# Fitting a helical minibinder to the strands and loops of TsaE

A single tryptophan marks this site on TsaE, sitting in a helical stretch among acidic and hydrophobic side chains, next to a set of strands and loops. The target is the tRNA threonylcarbamoyladenosine biosynthesis protein TsaE from Betaproteobacteria, and the binder has 68 residues, with two helices joined by a loop. All structures and outcomes here are computed, and none has been tested at the bench.

Target sequence: MHHTPAVSPAAILGSRLLHWADEDACAAFASQLAATLTWAGAQPDAYIELHGPLGAGKTTFVRHLLRALGVQGRVKSPTYTVMENYALPRGGIAAHFDFYRFTDPREWADAGFREVFAAPGLKLAEWPEHAAAVLPVADLRLHITPEADDSRTLRLEAGTSRGLTLL

Starting binder: PTRAENENELRRAQVLLRTNRGLLANQQRRAAAGKNTRLIRHLMSSHREEIAETEREIAEVRRRLAAQ

Here is the predicted structure of the unmutated complex.
């Protein structure tokens, strides 16, 4: 095992700048990402972080992504529960986390989230900065910035080789 | 829904049920080991609710399959 990198911003192997004019653009991007995650019949297996202020559209994006992956029924916000799971139609699990209320890194270990992130599957985390000290390197980081006209500017960052395939 | 669609839904629901039961068992073990924090209690409650909802879904799908 090599040394972890020096304390600096998370490594960025590649990046992309996007613009979502409206929710339909968000849904279209979610559909493209879902197609990439399931390419060649693969079960989705990636860790994706969602960064942005309250109301940026993080949960809305997750709902569109889960719908595009074929999740039926209610998609619940995990702000209060911290975590929600979804069975995917082609197999596998998507786990949606919201660390907004996360205040103590020991809670991560006590809750057993390490095992969840180590297992195959799609992991989607809102407010990852509240658990940054204990979260693994994300494959993809989405930075969603609301604009005055209610559009969104997105900066996508790939943190791993897998993340590069998702750009 | 077709029989194939119902069978697929049942398989998906069974995977989700196993997953949430495993998570609940892990939280219960942690709580029994003295880690019964507010977060652990919230997670147990959430997993219990998800399990109950999934059990109802499985029962419904099984009724549809029995009628086909």

Each mutant is built on the best design so far, the current lead, and compared with it.

## The strand face and its edge

We begin with H47F in the binder's second helix. The starting design has no reliable placement on the target, so His47 has no contacts to report. The H47F mutant shows improved predicted binding and becomes the current lead. Phe47 only grazes target Met83 and Asn85, but a nonpolar ring probably suits the methionine better than histidine does.

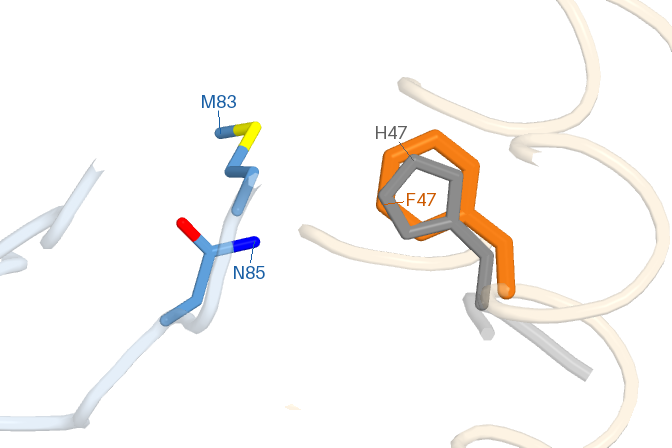
H47F beside target Met83 and Asn85, with the old side chain in gray, the new one in orange and target residues in blue. Dashes in these pictures mark polar contacts in a single prediction; some don't hold up in repeat predictions, and the text doesn't count them.

Next come V15D and E50F. Binder Val15 brushes target Ala87 and Ile93, while Glu50 forms a salt bridge with target Lys76 and lies near the like-charged Glu84. When you put both in, predicted affinity falls sharply. The model can no longer place the binder with confidence. A carboxylate against hydrophobic residues could be responsible, as could the lost salt bridge.

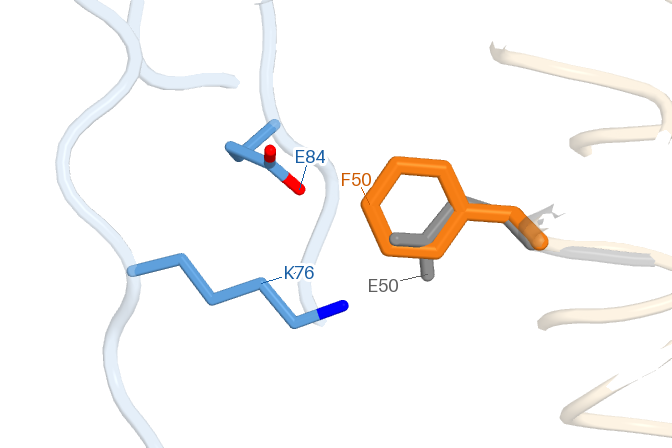
E50F near target Lys76 and Glu84, with the mutant laid onto the earlier design's pose.

Now take Q27W, S46E and E50H. Binder Gln27 hydrogen-bonds to the backbone of target Ala111, Ser46 skims Thr81, and Glu50 still sits between Lys76 and Glu84. The verdict is a large predicted gain, and all three are carried forward. Trp27 keeps the backbone bond while packing against target Met83 and Ala111, Glu46 rests on Thr81, and His50 hydrogen-bonds to Glu84. Binder Arg30 also reaches the backbone of target Asp110, though Glu53 loses a salt bridge to Lys76. Added burial and relief of charge repulsion may both help, but I can't divide the credit.

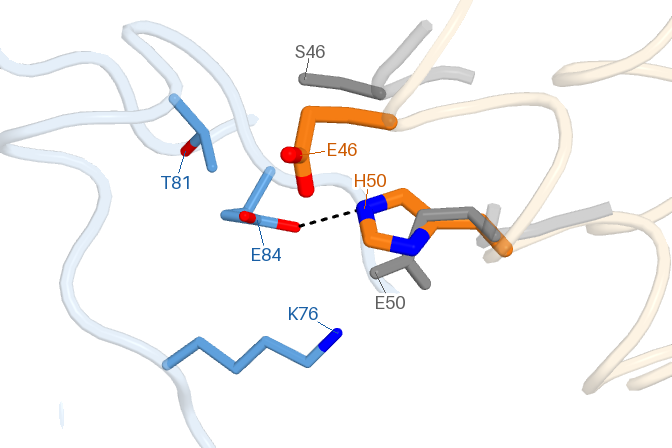
E50H and S46E with target Lys76, Thr81 and Glu84.

## The acidic patch and the rim

V15L, R30M and I40K go in together. Binder Val15 lightly touches target Ile93, and Ile40 lies on Asp110 and Ala111. Binder Arg30 bonds to the backbone of target Ala109 and Asp110, packs on Ala111 and Gly112, and pairs with Glu115. Following these replacements, the target is predicted to be bound far more weakly. Leu15 meets target Gly91, Gly92 and Ile93, and Lys40 bonds to the Asp110 backbone, but Met30 merely leans on Asp110. Binder Lys35 also loses its salt bridge to Asp110. My suspicion falls on the dismantled polar network.

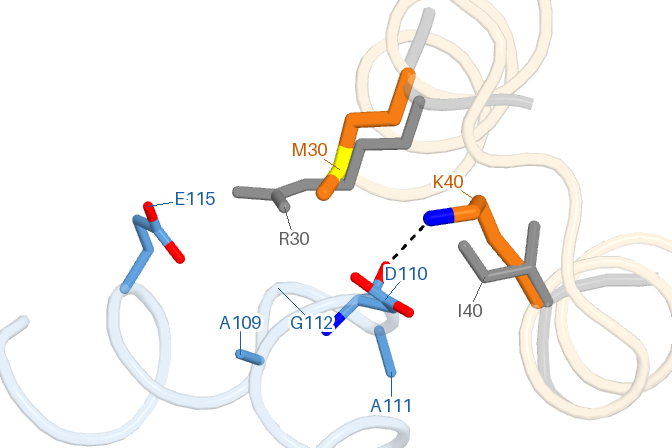
R30M and I40K against target Ala109 through Gly112 and Glu115.

E46D shortens the binder glutamate that rests on target Thr81. Swap it in and predicted binding is about the same, so the current lead stays. Asp46 still reaches Thr81, although its charge now lies near target Glu84 and binder Leu39 slips off Phe102. Either acid seems adequate here.

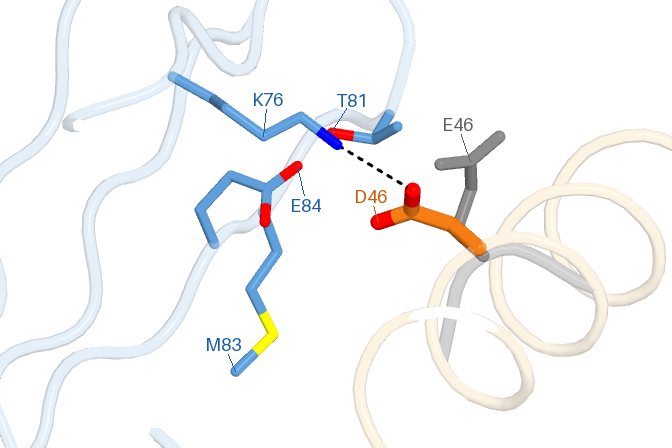
E46D among target Lys76, Thr81, Met83 and Glu84.

The next mutant combines R11Y, H50N and E53L. Binder Arg11 and Glu53 have only glancing contact with target Pro89 and Lys76 respectively, while His50 bonds to Glu84. This mutant shows essentially unchanged predicted binding and is not kept. Tyr11 settles on target Gly91, Asn50 grazes Lys76 and Glu84, and Leu53 has no steady partner. The histidine's hydrogen bond looks dispensable, unless the new packing compensates.

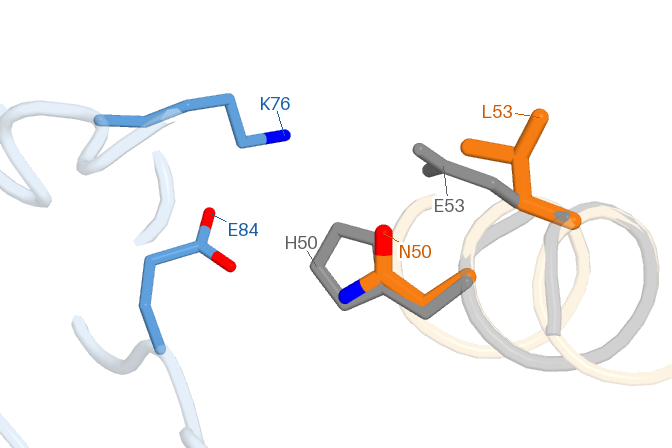
H50N and E53L near target Lys76 and Glu84.

R12E and Q28E both add negative charge to the first helix. Binder Arg12 lies against target Leu88 and Pro89, and Gln28 makes no lasting contact. With these in, predicted affinity rises, and both join the current lead. Glu12 only brushes target Ala87, Leu88 and Pro89, and Glu28 still has no partner. The contacts don't explain the gain.

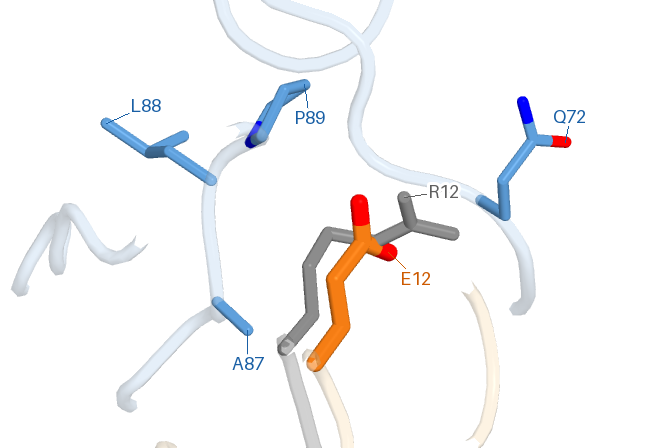
R12E with target Gln72, Ala87, Leu88 and Pro89.

## Across the strands

F47W enlarges the binder ring that now packs against target Met83. The computed verdict is a heavy loss. Trp47 makes only light contact with target Met83, Glu84 and Asn85. Despite some new packing elsewhere, binder Trp27 leaves Met83, Leu16 leaves Asn85, and Arg30 stops packing on Ala111. The indole is probably too bulky to seat without displacing its neighbours.

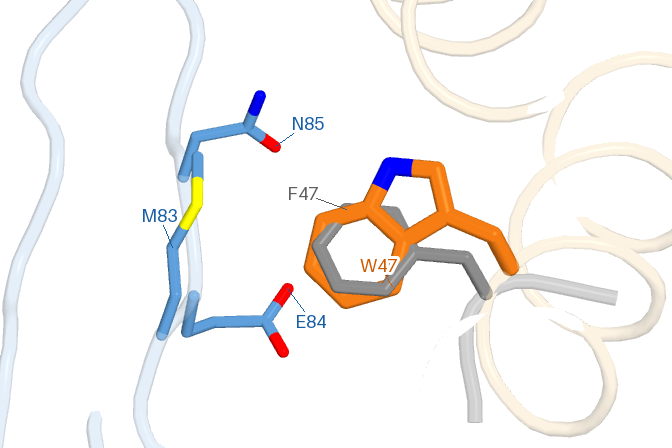
F47W over target Met83, Glu84 and Asn85.

Then we have L16E, T19V and F47K. Binder Leu16 covers target Asn85 and Tyr86, Thr19 rests on Ile93, and Phe47 on Met83. After these replacements, the target is expected to be bound much less well. No dependable pose remains. Burying charges where leucine and phenylalanine sat is the likely problem, though no one replacement is isolated.

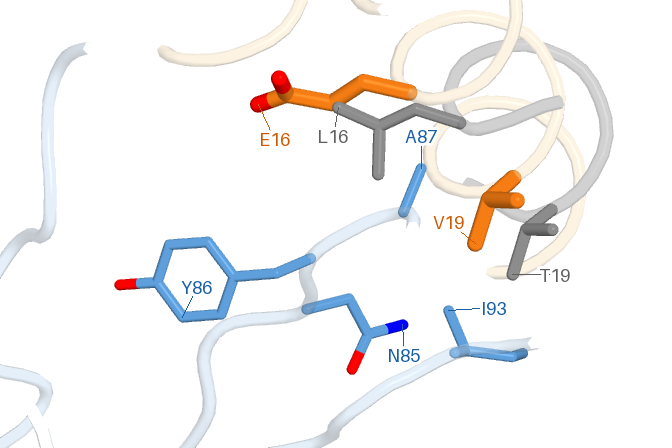
L16E and T19V with target Asn85, Tyr86, Ala87 and Ile93.

L16M, T19W and R30Y revisit the binder's contacts with target Asn85, Tyr86 and Ile93, along with Arg30's backbone bonds and Glu115 salt bridge. Swap them in and you get a weaker predicted binder. Met16 extends to target Ala87, Trp19 stays on Ile93, and Tyr30 lies on Ala111 and Gly112 without the arginine's polar bonds. The second helix gains contacts, but binder Val15 leaves Ile93 and Trp27 stops packing on Ala111. The added bulk apparently doesn't repay those losses.

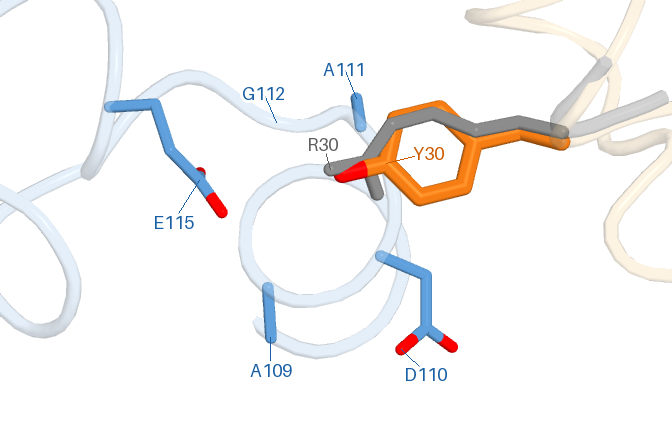
R30Y beside target Ala109 through Gly112 and Glu115.

E12Q neutralizes the binder glutamate that skims target Ala87, Leu88 and Pro89. The mutant shows reduced predicted binding. Yet Gln12 packs more fully on Leu88 and Pro89, much as arginine did, and binder Ile40 picks up target Asp110. Negative charge at position 12 seems to count for more than packing, although no salt bridge accounts for it.

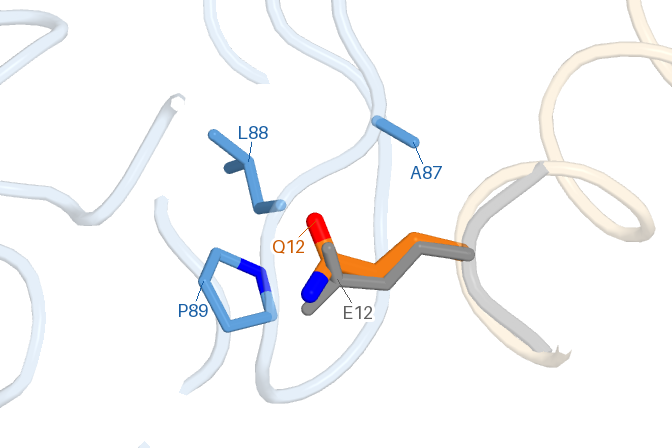
E12Q with target Ala87, Leu88 and Pro89.

## Where the strands meet the helical stretch

Consider T19V, R30D and F47M. Binder Thr19 sits on target Ile93, Arg30 ties the Ala109 and Asp110 backbone to Glu115, and Phe47 sits on Met83. When you make these replacements, modelled affinity drops. Val19 keeps Ile93, but Asp30 hardly reaches Asp110 and Met47 hardly reaches Met83. The salt bridge from binder Lys35 to Asp110 goes too. An acid facing an acidic patch and looser packing on Met83 are both plausible causes.

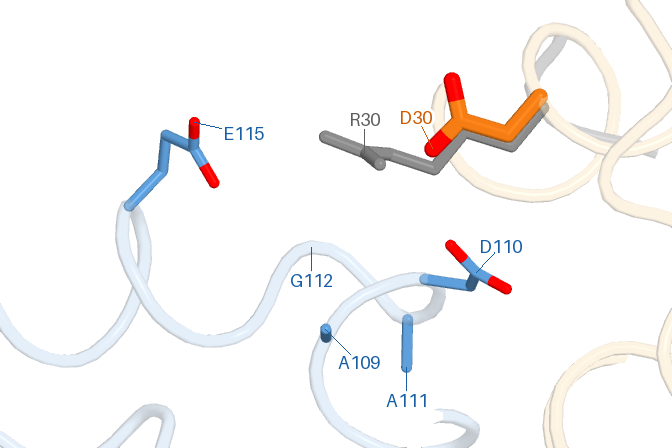
R30D facing target Ala109 through Gly112 and Glu115.

W27F comes paired with E53D. Binder Trp27 spans target Met83 and Ala111 and bonds to the Ala111 backbone, while Glu53 has a salt bridge with Lys76 again in the current lead. The prediction here is a loss. Phe27 packs on target Ala111 and Phe113 but gives up Met83, which binder Leu23 now contacts, and it has no NH to donate. Asp53 finds no steady partner. Since the earlier mutant with Leu53 held level, I suspect the missing indole.

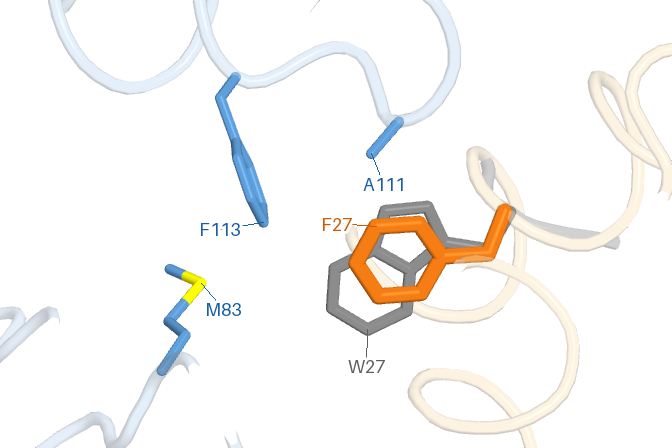
W27F among target Met83, Ala111 and Phe113.

L23R and R30N change a binder leucine that brushes target Met83, Asn85 and Val116, and the arginine that pairs with Glu115. Following this pair, predicted binding is far worse than the current lead's. The binder has no trustworthy placement. Arg23 would bring charge into a largely nonpolar spot, and Asn30 cannot form a salt bridge, so either could contribute.

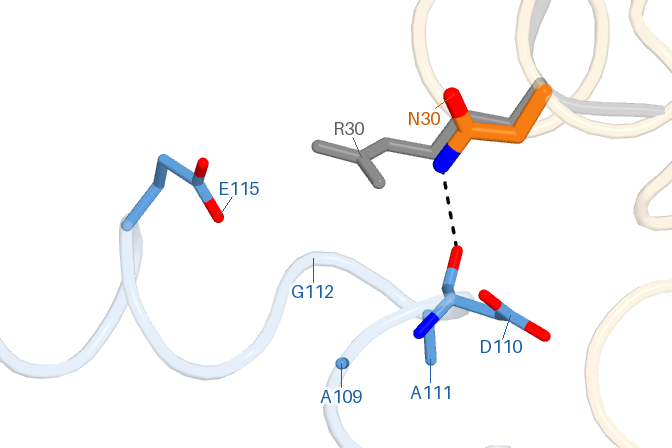
R30N near target Ala109 through Gly112 and Glu115.

N20L removes the hydrogen bond between binder Asn20 and target Asn85. Swap it in and the binder ends up stronger in the prediction, making this the current lead. Leu20 packs against Asn85, while binder Leu23 settles on target Met83, Trp27 on Phe113 and Arg38 on Phe102. Some contacts lapse, including Arg30's bond to the Ala109 backbone. An exposed hydrogen bond competes with water, so covering the strand may be worth more.

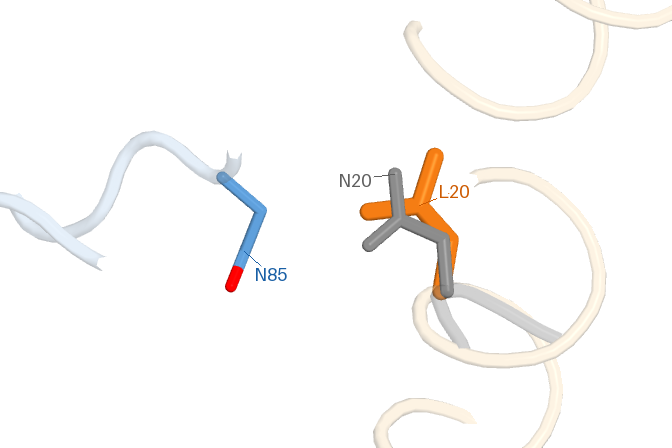
N20L against target Asn85.

## The aromatic loops and neighbouring strand

L20Y and H42G follow. Binder Leu20 lies on target Asn85, and His42 packs on Tyr80 and Phe102 while bonding to the Tyr80 backbone. This mutant shows greatly reduced predicted binding. Tyr20 stays on Asn85, but Gly42 only grazes target Thr81. Binder Arg38, Leu39 and Leu43 lose Phe102, Trp108 and Val82 respectively. Glycine leaves a gap and tends to destabilize helices, making it the likelier culprit, though tyrosine is not cleared.

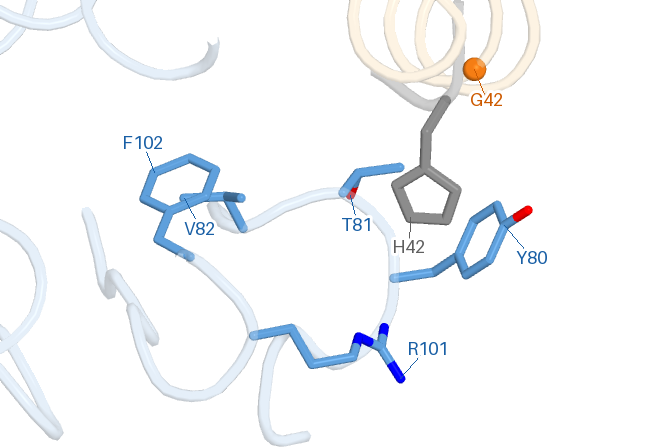
H42G with target Tyr80, Thr81, Val82, Arg101 and Phe102.

L39M alters the binder leucine nestled against target Phe102, Glu107 and Trp108. Put it in and predicted affinity falls steeply. Met39 touches the same residues, and the one contact lost is between binder Thr37 and target Glu107. That hardly explains so large a drop, but branched leucine may fit better than flexible methionine.

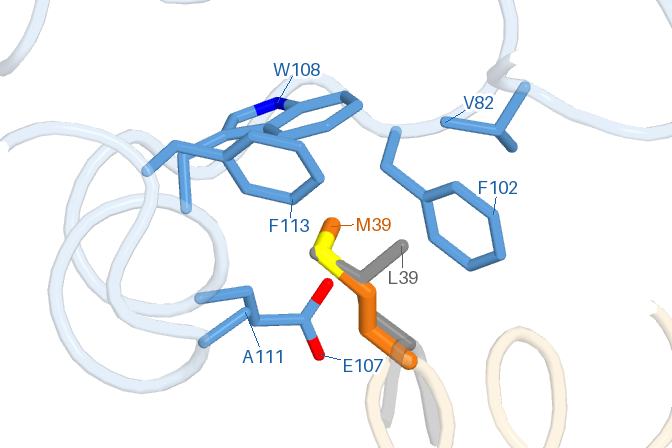
L39M among target Val82, Phe102, Glu107, Trp108, Ala111 and Phe113.

L23K changes only the binder leucine packed on target Met83. The verdict is a large predicted loss. The model finds no convincing pose, as with the mutant containing Arg23. This replacement stands alone, so it is good evidence that the spot is unsuited to a positive charge.

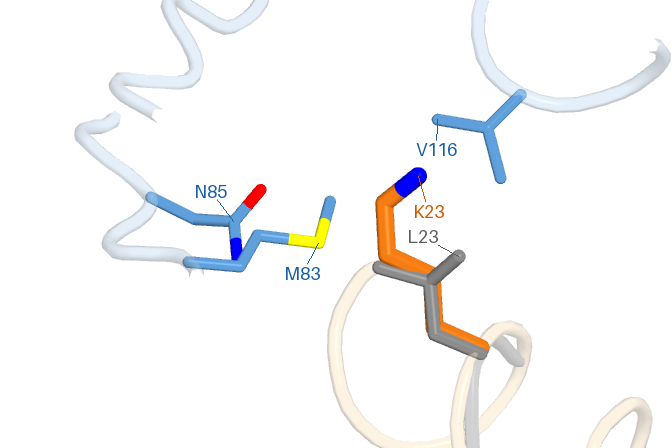
L23K near target Met83, Asn85 and Val116, with the mutant laid onto the earlier design's pose.

K35N and F47L affect the binder's loop lysine, which packs and forms a salt bridge with target Asp110, and its ring on Met83. With both in place, the target is predicted to be bound far more poorly. Again the binder cannot be placed reliably. The missing charge pair, the smaller side chain at 47, or both may be to blame.

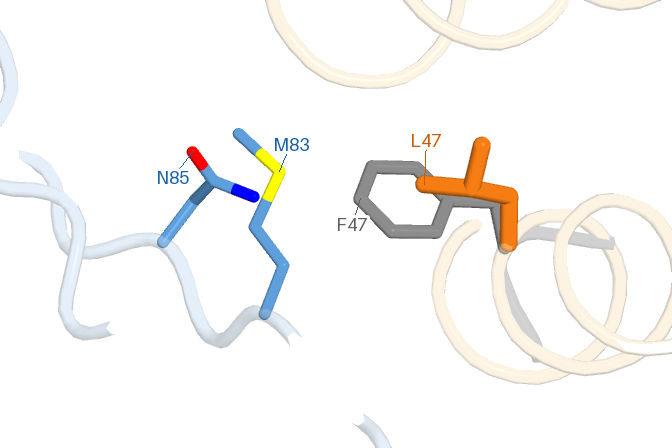
F47L near target Met83 and Asn85, with the mutant laid onto the earlier design's pose.

## What the target wants

The best design overall carries R12E, N20L, Q27W, Q28E, S46E, F47's new ring from H47F, and E50H. It has a confidently modelled interface and is predicted to bind far better than the start.

Final binder: PTRAENENELREAQVLLRTLRGLLANWERRAAAGKNTRLIRHLMSEFREHIAETEREIAEVRRRLAAQ

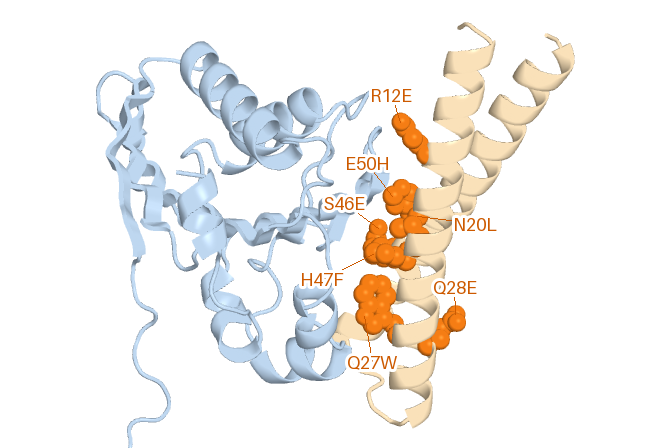
The final complex, with the target pale blue, the binder pale orange and side chains that differ from the start as orange spheres.

The predictions favor well-fitted nonpolar side chains around target Met83, supplied by binder Leu23, Trp27 and Phe47. Trp27 also reaches target Phe113 and bonds to the Ala111 backbone. Along the strands, binder Leu16 and Leu20 cover target Asn85, while Val15 and Thr19 cover Ile93. In the second helix, the models prefer leucine at 39 against target Phe102 and Trp108, with binder His42 on Tyr80 and Leu43 on Val82 and Phe113.

At the acidic patch they favor positive charge, with binder Arg30 pairing with target Glu115 and Lys35 with Asp110, though neither is tested alone. On the rim, glutamate beats glutamine at binder position 12, and positions 11, 46, 50 and 53 appear to allow some variation.

The clearest things to avoid, by these predictions, are lysine at binder position 23, methionine at 39 and tryptophan at 47. The combined mutants also argue against glycine at 42 and against charges at 15, 16 or 47, where the binder lies on the target's strands.